The target is flagellin modification protein FlmH from Gammaproteobacteria.

Target sequence: MWLFLYGQQKKYYTNNRNHGTLFLSKHYPRSTFSPIESSQLELVLGWRNQDRVRNMMRNSELISFENHQAWFAGLSEKKNCDYFIFYQDNRPIGVLNFDIAGPGLLEWGCYLGETDVWPGSGLLLEVAALDYSANYQKQFVDQLKAEVLSTNLSVLKLRKVFEYQLNASTNIEGIKTESSCLLHDFRYPVSRWQAQRERVLAKLPKQITEAAKYISFTL

Starting minibinder sequence: SKTERSLRYRENFFAELMEELQEMLEEAQEEAKTDPEKGQEIKDPILSQIEVYIAAVTMMFDLSDPEVKALIDYWKDVLNEFKKEVRS

All structures and binding effects described here are computed predictions, not laboratory measurements.

## Step 1: V78A

V78, in the binder's helix 3, rests against target W2. If the binder carried V78A, would its predicted binding get stronger?

No, it would stay about the same. Alanine loses the W2 contact, which appears dispensable. The starting design remains the parent sequence, the best design so far, which is replaced only when a step improves on it.

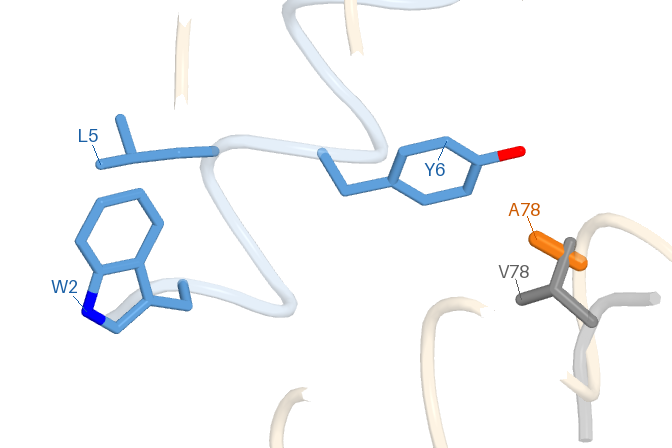
V78A, with the old side chain in gray, the new in orange, and target W2, L5 and Y6 in blue. Only one of the repeated predictions is pictured each time, with dashes for its possible hydrogen bonds; only those that persist from model to model count as bonds in the text.

## Step 2: F14I

Binder F14, in helix 1, only grazes target Y6. Relative to the parent sequence, would F14I be expected to raise or lower binding?

Neither; it would likely leave binding unchanged. Isoleucine finds no lasting partner, and the ring probably contributes little to begin with.

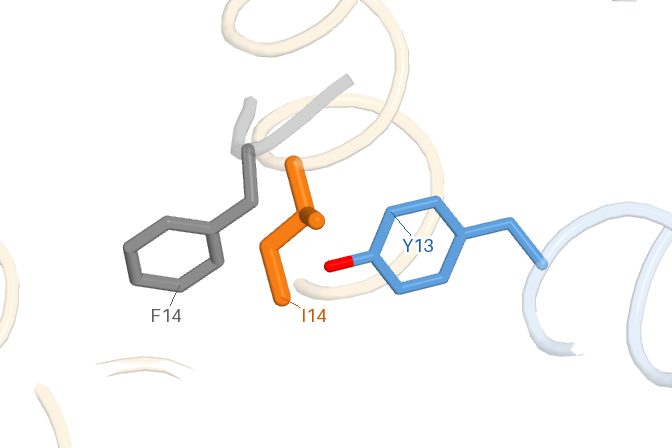
F14I, shown with target Y13.

## Step 3: Y9F

Y9, in binder helix 1, lies against target loop residues V117, W118 and P119. True or false: the Y9F variant is predicted to bind less tightly than the parent sequence.

False; predicted binding is roughly equal. Phenylalanine keeps those contacts and adds target D116, suggesting that the hydroxyl is unnecessary.

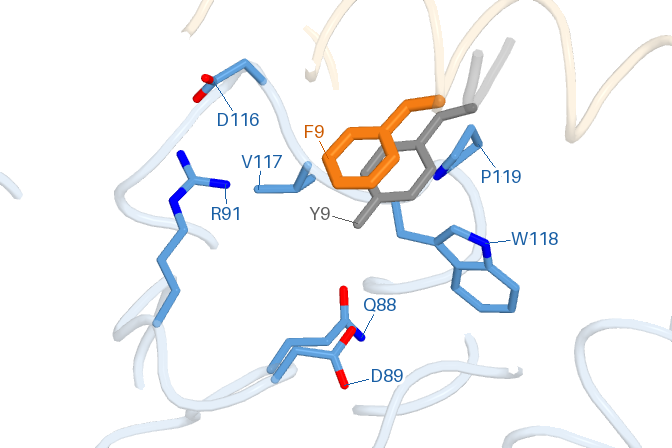
Y9F, with target residues including D116, V117, W118 and P119.

## Step 4: E11R/A15E

In binder helix 1, E11 brushes target Q9 and A15 sits against target Y13. Weaker or stronger in the model: the binder with E11R/A15E?

Neither. The binder shifts, and neither new side chain holds a contact, so both charges may simply stay in water.

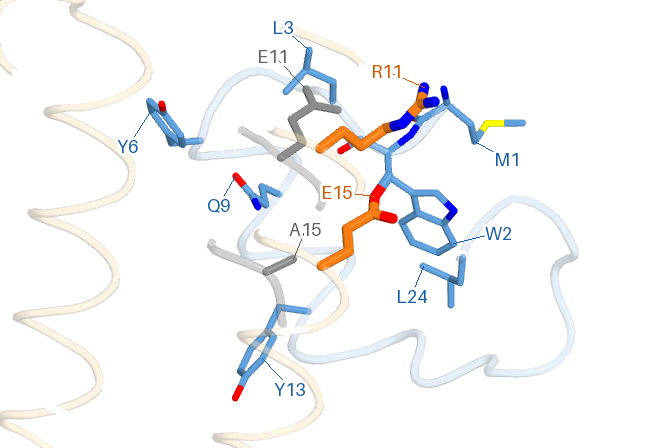
E11R/A15E, with target residues including Y6, Q9 and Y13.

## Step 5: K2H

K2, at the start of binder helix 1, touches target D116. Does K2H make this a better binder in the model?

No, it's about the same. The binder shifts and histidine meets target R91 as well as D116, apparently an even trade for lysine.

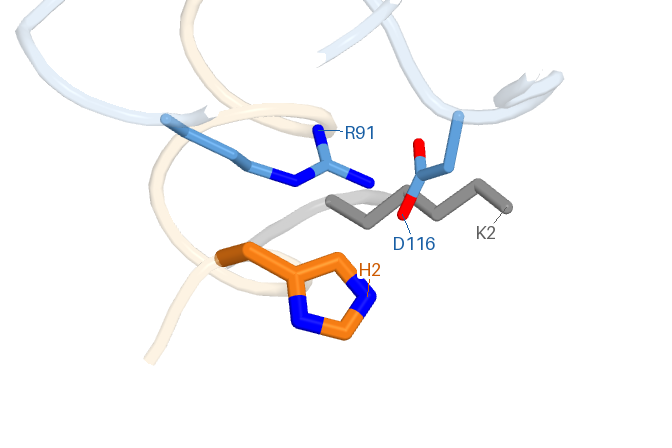
K2H beside target R91 and D116, with the old binder overlaid on the new pose.

## Step 6: R10L

R10, in binder helix 1, has no stable contact with the target. If the binder carried R10L, would its predicted binding get stronger?

Yes, much stronger, and R10L enters the parent sequence. Leucine settles against target P119 and the binder repositions: its E16 forms a salt bridge with target K26 and its Q49 reaches target L204 and P205, while contacts with target Y13 and R17 disappear. A nonpolar side chain probably suits the proline ring better than a charge that is costly to bury.

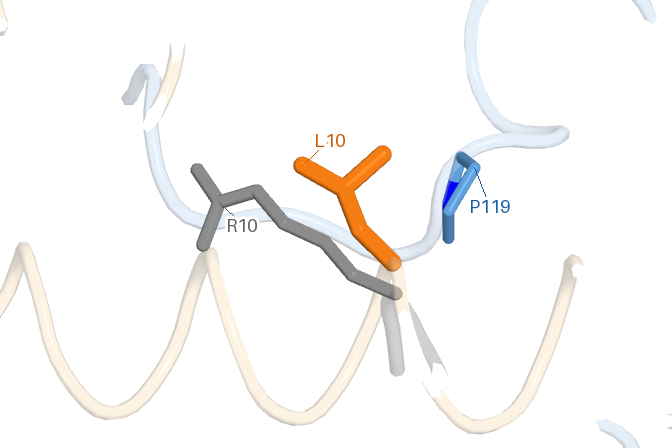
R10L, shown with target P119.

## Step 7: P45L

P45, in binder helix 2, has no consistent target partner. Would P45L be expected to raise or lower binding relative to the parent sequence?

Raise it, most likely, so the edit is kept. Leucine leans on target K203, and binder Q49 gains a hydrogen bond to the backbone of target L204. The added packing may help, as may removing a proline from a helix.

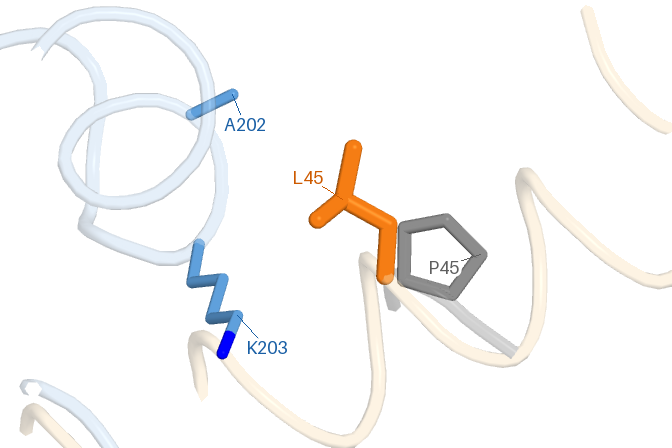
P45L, shown with target A202 and K203.

## Step 8: F13I/L17P

In binder helix 1, F13 nestles among target W118, P119, Q207 and I208, with a backbone hydrogen bond to Q207, while L17 touches target P205. True or false: F13I/L17P is predicted to bind less tightly than the parent sequence.

True, far less tightly. The binder adopts a different pose, with I13 touching only target P205 and P17 making no lasting contact. Losing the aromatic ring and distorting the helix with proline are both plausible causes, which this step cannot separate.

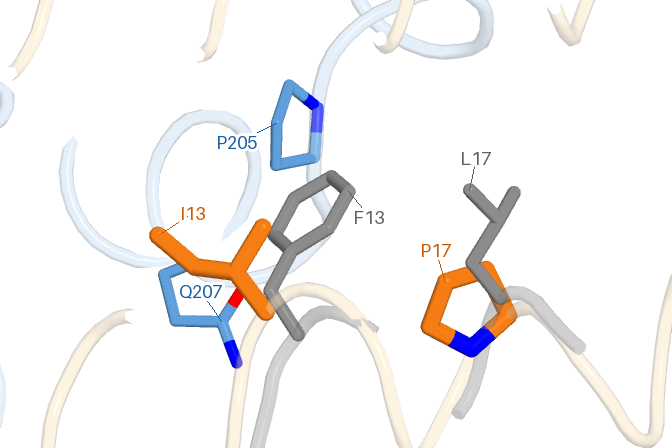
F13I/L17P with target P205 and Q207, the old binder overlaid on the new pose.

## Step 9: E26K

E26, further along binder helix 1, does not steadily engage the target. Weaker or stronger in the model: the binder with E26K?

Neither. Lysine finds no partner either, which probably explains why reversing the charge matters so little.

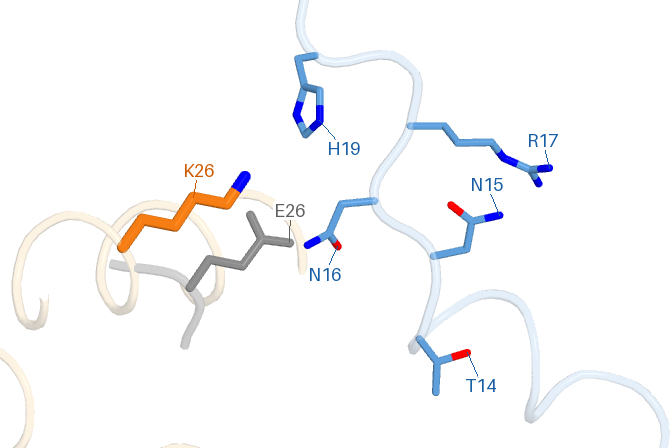
E26K, with target residues including N15, R17 and H19.

## Step 10: L17K/E26F

In binder helix 1, L17 rests on target P205, while E26 remains unengaged. Does L17K/E26F improve predicted binding?

No, it makes it far worse. The model cannot place this variant reliably, so no contacts explain the result. Putting a charge at nonpolar position 17 is a reasonable suspect, but E26F cannot be excluded.

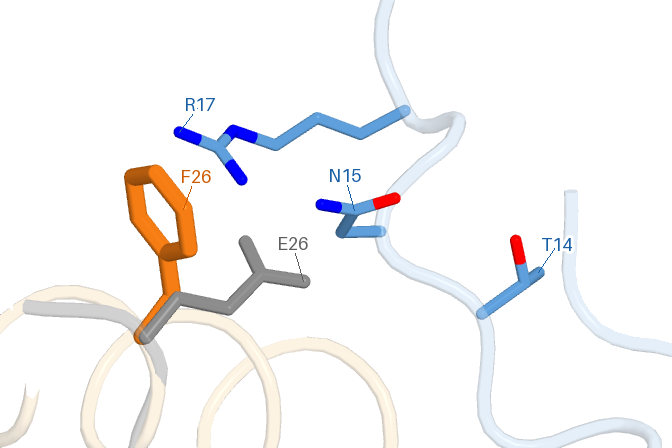
E26F with target T14, N15 and R17, the variant overlaid on the earlier design's pose.

## Step 11: F13L

Binder F13 spans two stretches of the target, W118 and P119 in one and Q207 and I208 in the other. If the binder carried F13L alone, would its predicted binding get stronger?

No, it would weaken sharply. The binder shifts, and leucine only skims target P205 and Q207. Being hydrophobic is apparently not enough: this site seems to need the ring's size and flat shape, consistent with step 8.

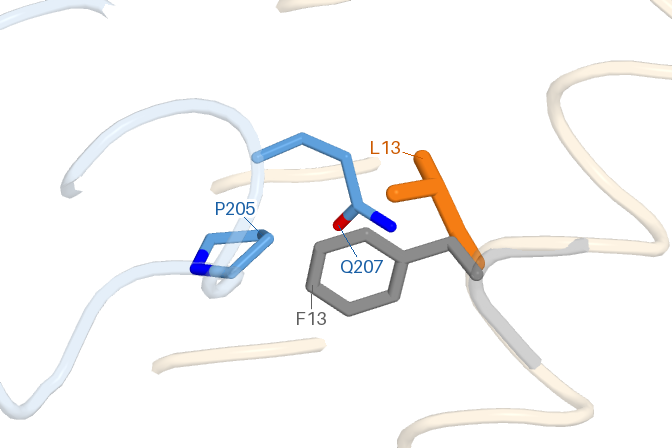
F13L with target P205 and Q207, the old binder overlaid on the new pose.

## Step 12: M60E

M60, in binder helix 2, contacts target L112, P119, S121 and G122. Relative to the parent sequence, would M60E be expected to raise or lower binding?

Raise it, most likely, and M60E is carried forward. Glutamate still touches target L112 and now hydrogen-bonds to the backbone of target G120, S121 and G122. A target helix begins here, and its free backbone NH groups probably suit a carboxylate better than they suit methionine.

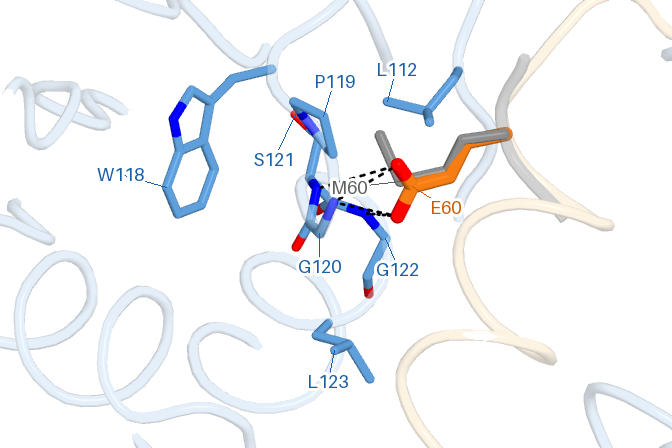
M60E, with target residues including L112, G120, S121 and G122.

## Step 13: Y9I

Binder Y9 now lies along the target loop from D116 to P119. True or false: Y9I is predicted to bind less tightly than the parent sequence.

True, it is expected to bind less tightly. Isoleucine keeps target V117 and P119 but loses D116 and W118. Since phenylalanine is tolerated in step 3, an aromatic ring probably covers this loop better than a short, branched side chain.

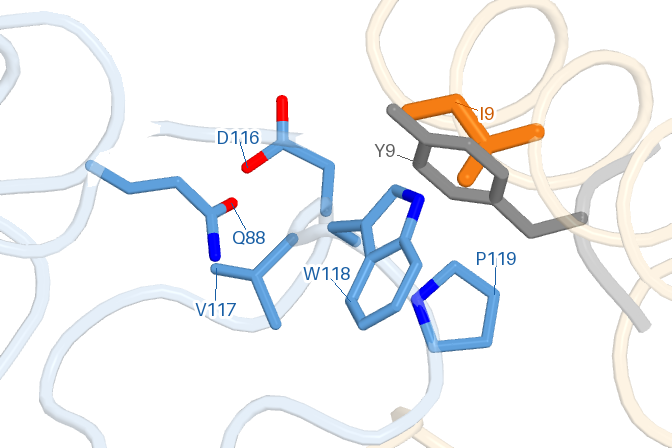
Y9I, with target residues including D116, V117, W118 and P119.

## Step 14: A55L/W75Q

Binder A55, in helix 2, touches target S154, while binder W75, in helix 3, by now has no regular partner. Weaker or stronger in the model: the binder with A55L/W75Q?

Stronger, and both edits join the parent sequence. L55 reaches target S154, K157 and L158, whereas Q75 stays unengaged. Fuller packing against that target helix is a plausible reason, though neither edit is tested alone.

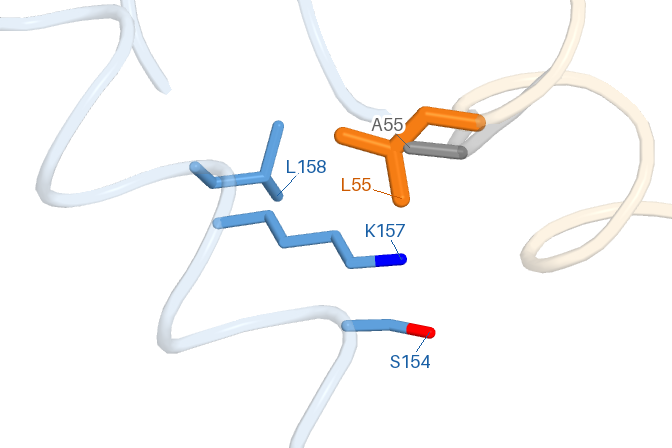
A55L, shown with target S154, K157 and L158.

## Step 15: S48Q/Y74D

In binder helix 2, S48 touches target K203 and hydrogen-bonds to its backbone; in helix 3, Y74 rests on target L5. Does S48Q/Y74D make this a better binder in the model?

No, it's much the same. Q48 stays against K203 without the hydrogen bond, and D74 lets go of L5. These losses may be minor, or offset by a new salt bridge between binder K2 and target E114.

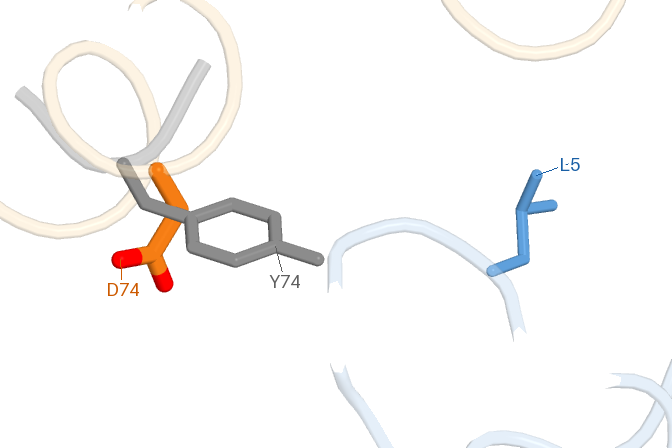
Y74D, shown with target L5.

## Step 16: F14M

Binder F14 now sits against target Y6. If the binder carried F14M, would its predicted binding get stronger?

No, it would stay about the same. Methionine gives up Y6, and binder M18 loses target W2. Together with step 2, this suggests that position 14 is peripheral.

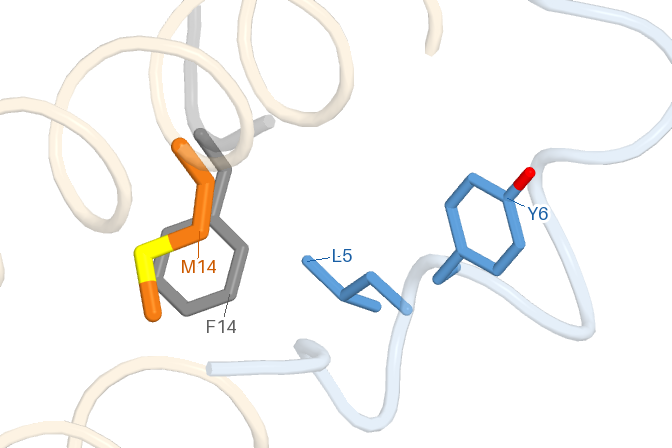
F14M, shown with target L5 and Y6.

## Step 17: Q22E/L55D

Binder Q22, in helix 1, grazes target W2 and L3, while binder L55 covers target S154, K157 and L158. Would Q22E/L55D be expected to raise or lower binding relative to the parent sequence?

Neither; binding would likely hold level. E22 has no stable partner, but binder D55 and E51 both form salt bridges with target K157. Charge pairing may make up for the lost nonpolar packing.

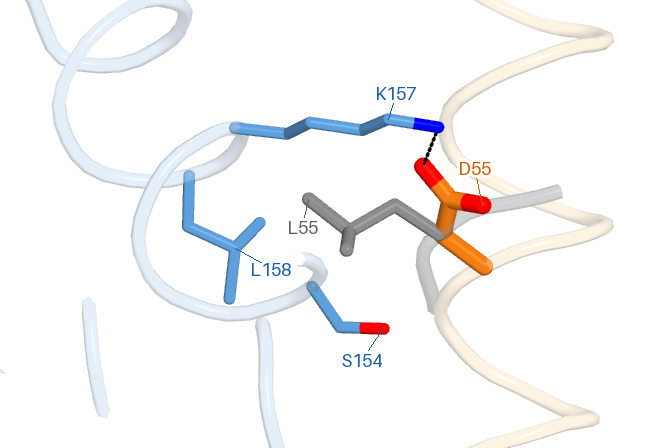
L55D, shown with target S154, K157 and L158.

## Step 18: E85R

E85, in binder helix 3, makes only glancing contact with target W2. True or false: E85R is predicted to bind less tightly than the parent sequence.

False; predicted binding is roughly equal. Arginine holds no contact, so the charge at this edge probably matters little.

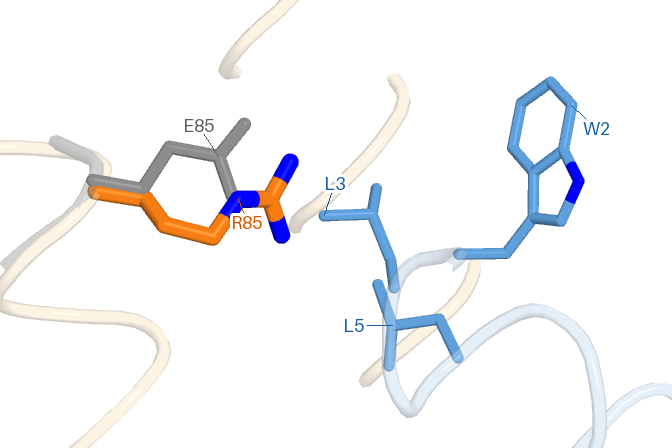
E85R, shown with target W2, L3 and L5.

## What the predictions favor

The best design comes from step 14. It carries R10L/P45L/A55L/M60E/W75Q and is predicted to bind far better than the start.

Final sequence: SKTERSLRYLENFFAELMEELQEMLEEAQEEAKTDPEKGQEIKDLILSQIEVYILAVTMEFDLSDPEVKALIDYQKDVLNEFKKEVRS

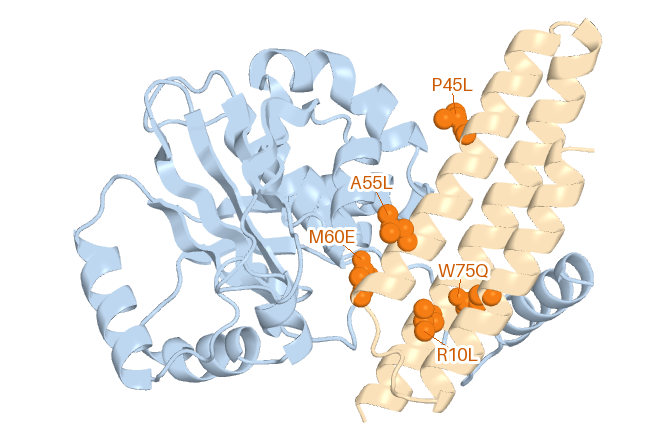
The final complex, with the target pale blue, the binder pale orange, and side chains that differ from the start as orange spheres.

The predictions favor a binder that covers the target from D116 to G122 and from K203 to I208. In binder helix 1, that means an aromatic ring at 9, phenylalanine at 13 and probably leucine at 17. Leucine is strongly preferred to arginine at 10, although its contact with target P119 is not a steady feature of the final model.

In binder helix 2, the predictions favor leucine at 45 and a glutamate at 60 that accepts hydrogen bonds from the target backbone. Judging from paired edits, position 55 can meet target K157 with either leucine packing or an aspartate salt bridge.

Binder positions 2, 14, 78 and 85 tolerate the edits tried, with no predicted gain. The changes to avoid are aliphatic replacements for the rings at 9 and 13 and, less certainly, proline or lysine at 17.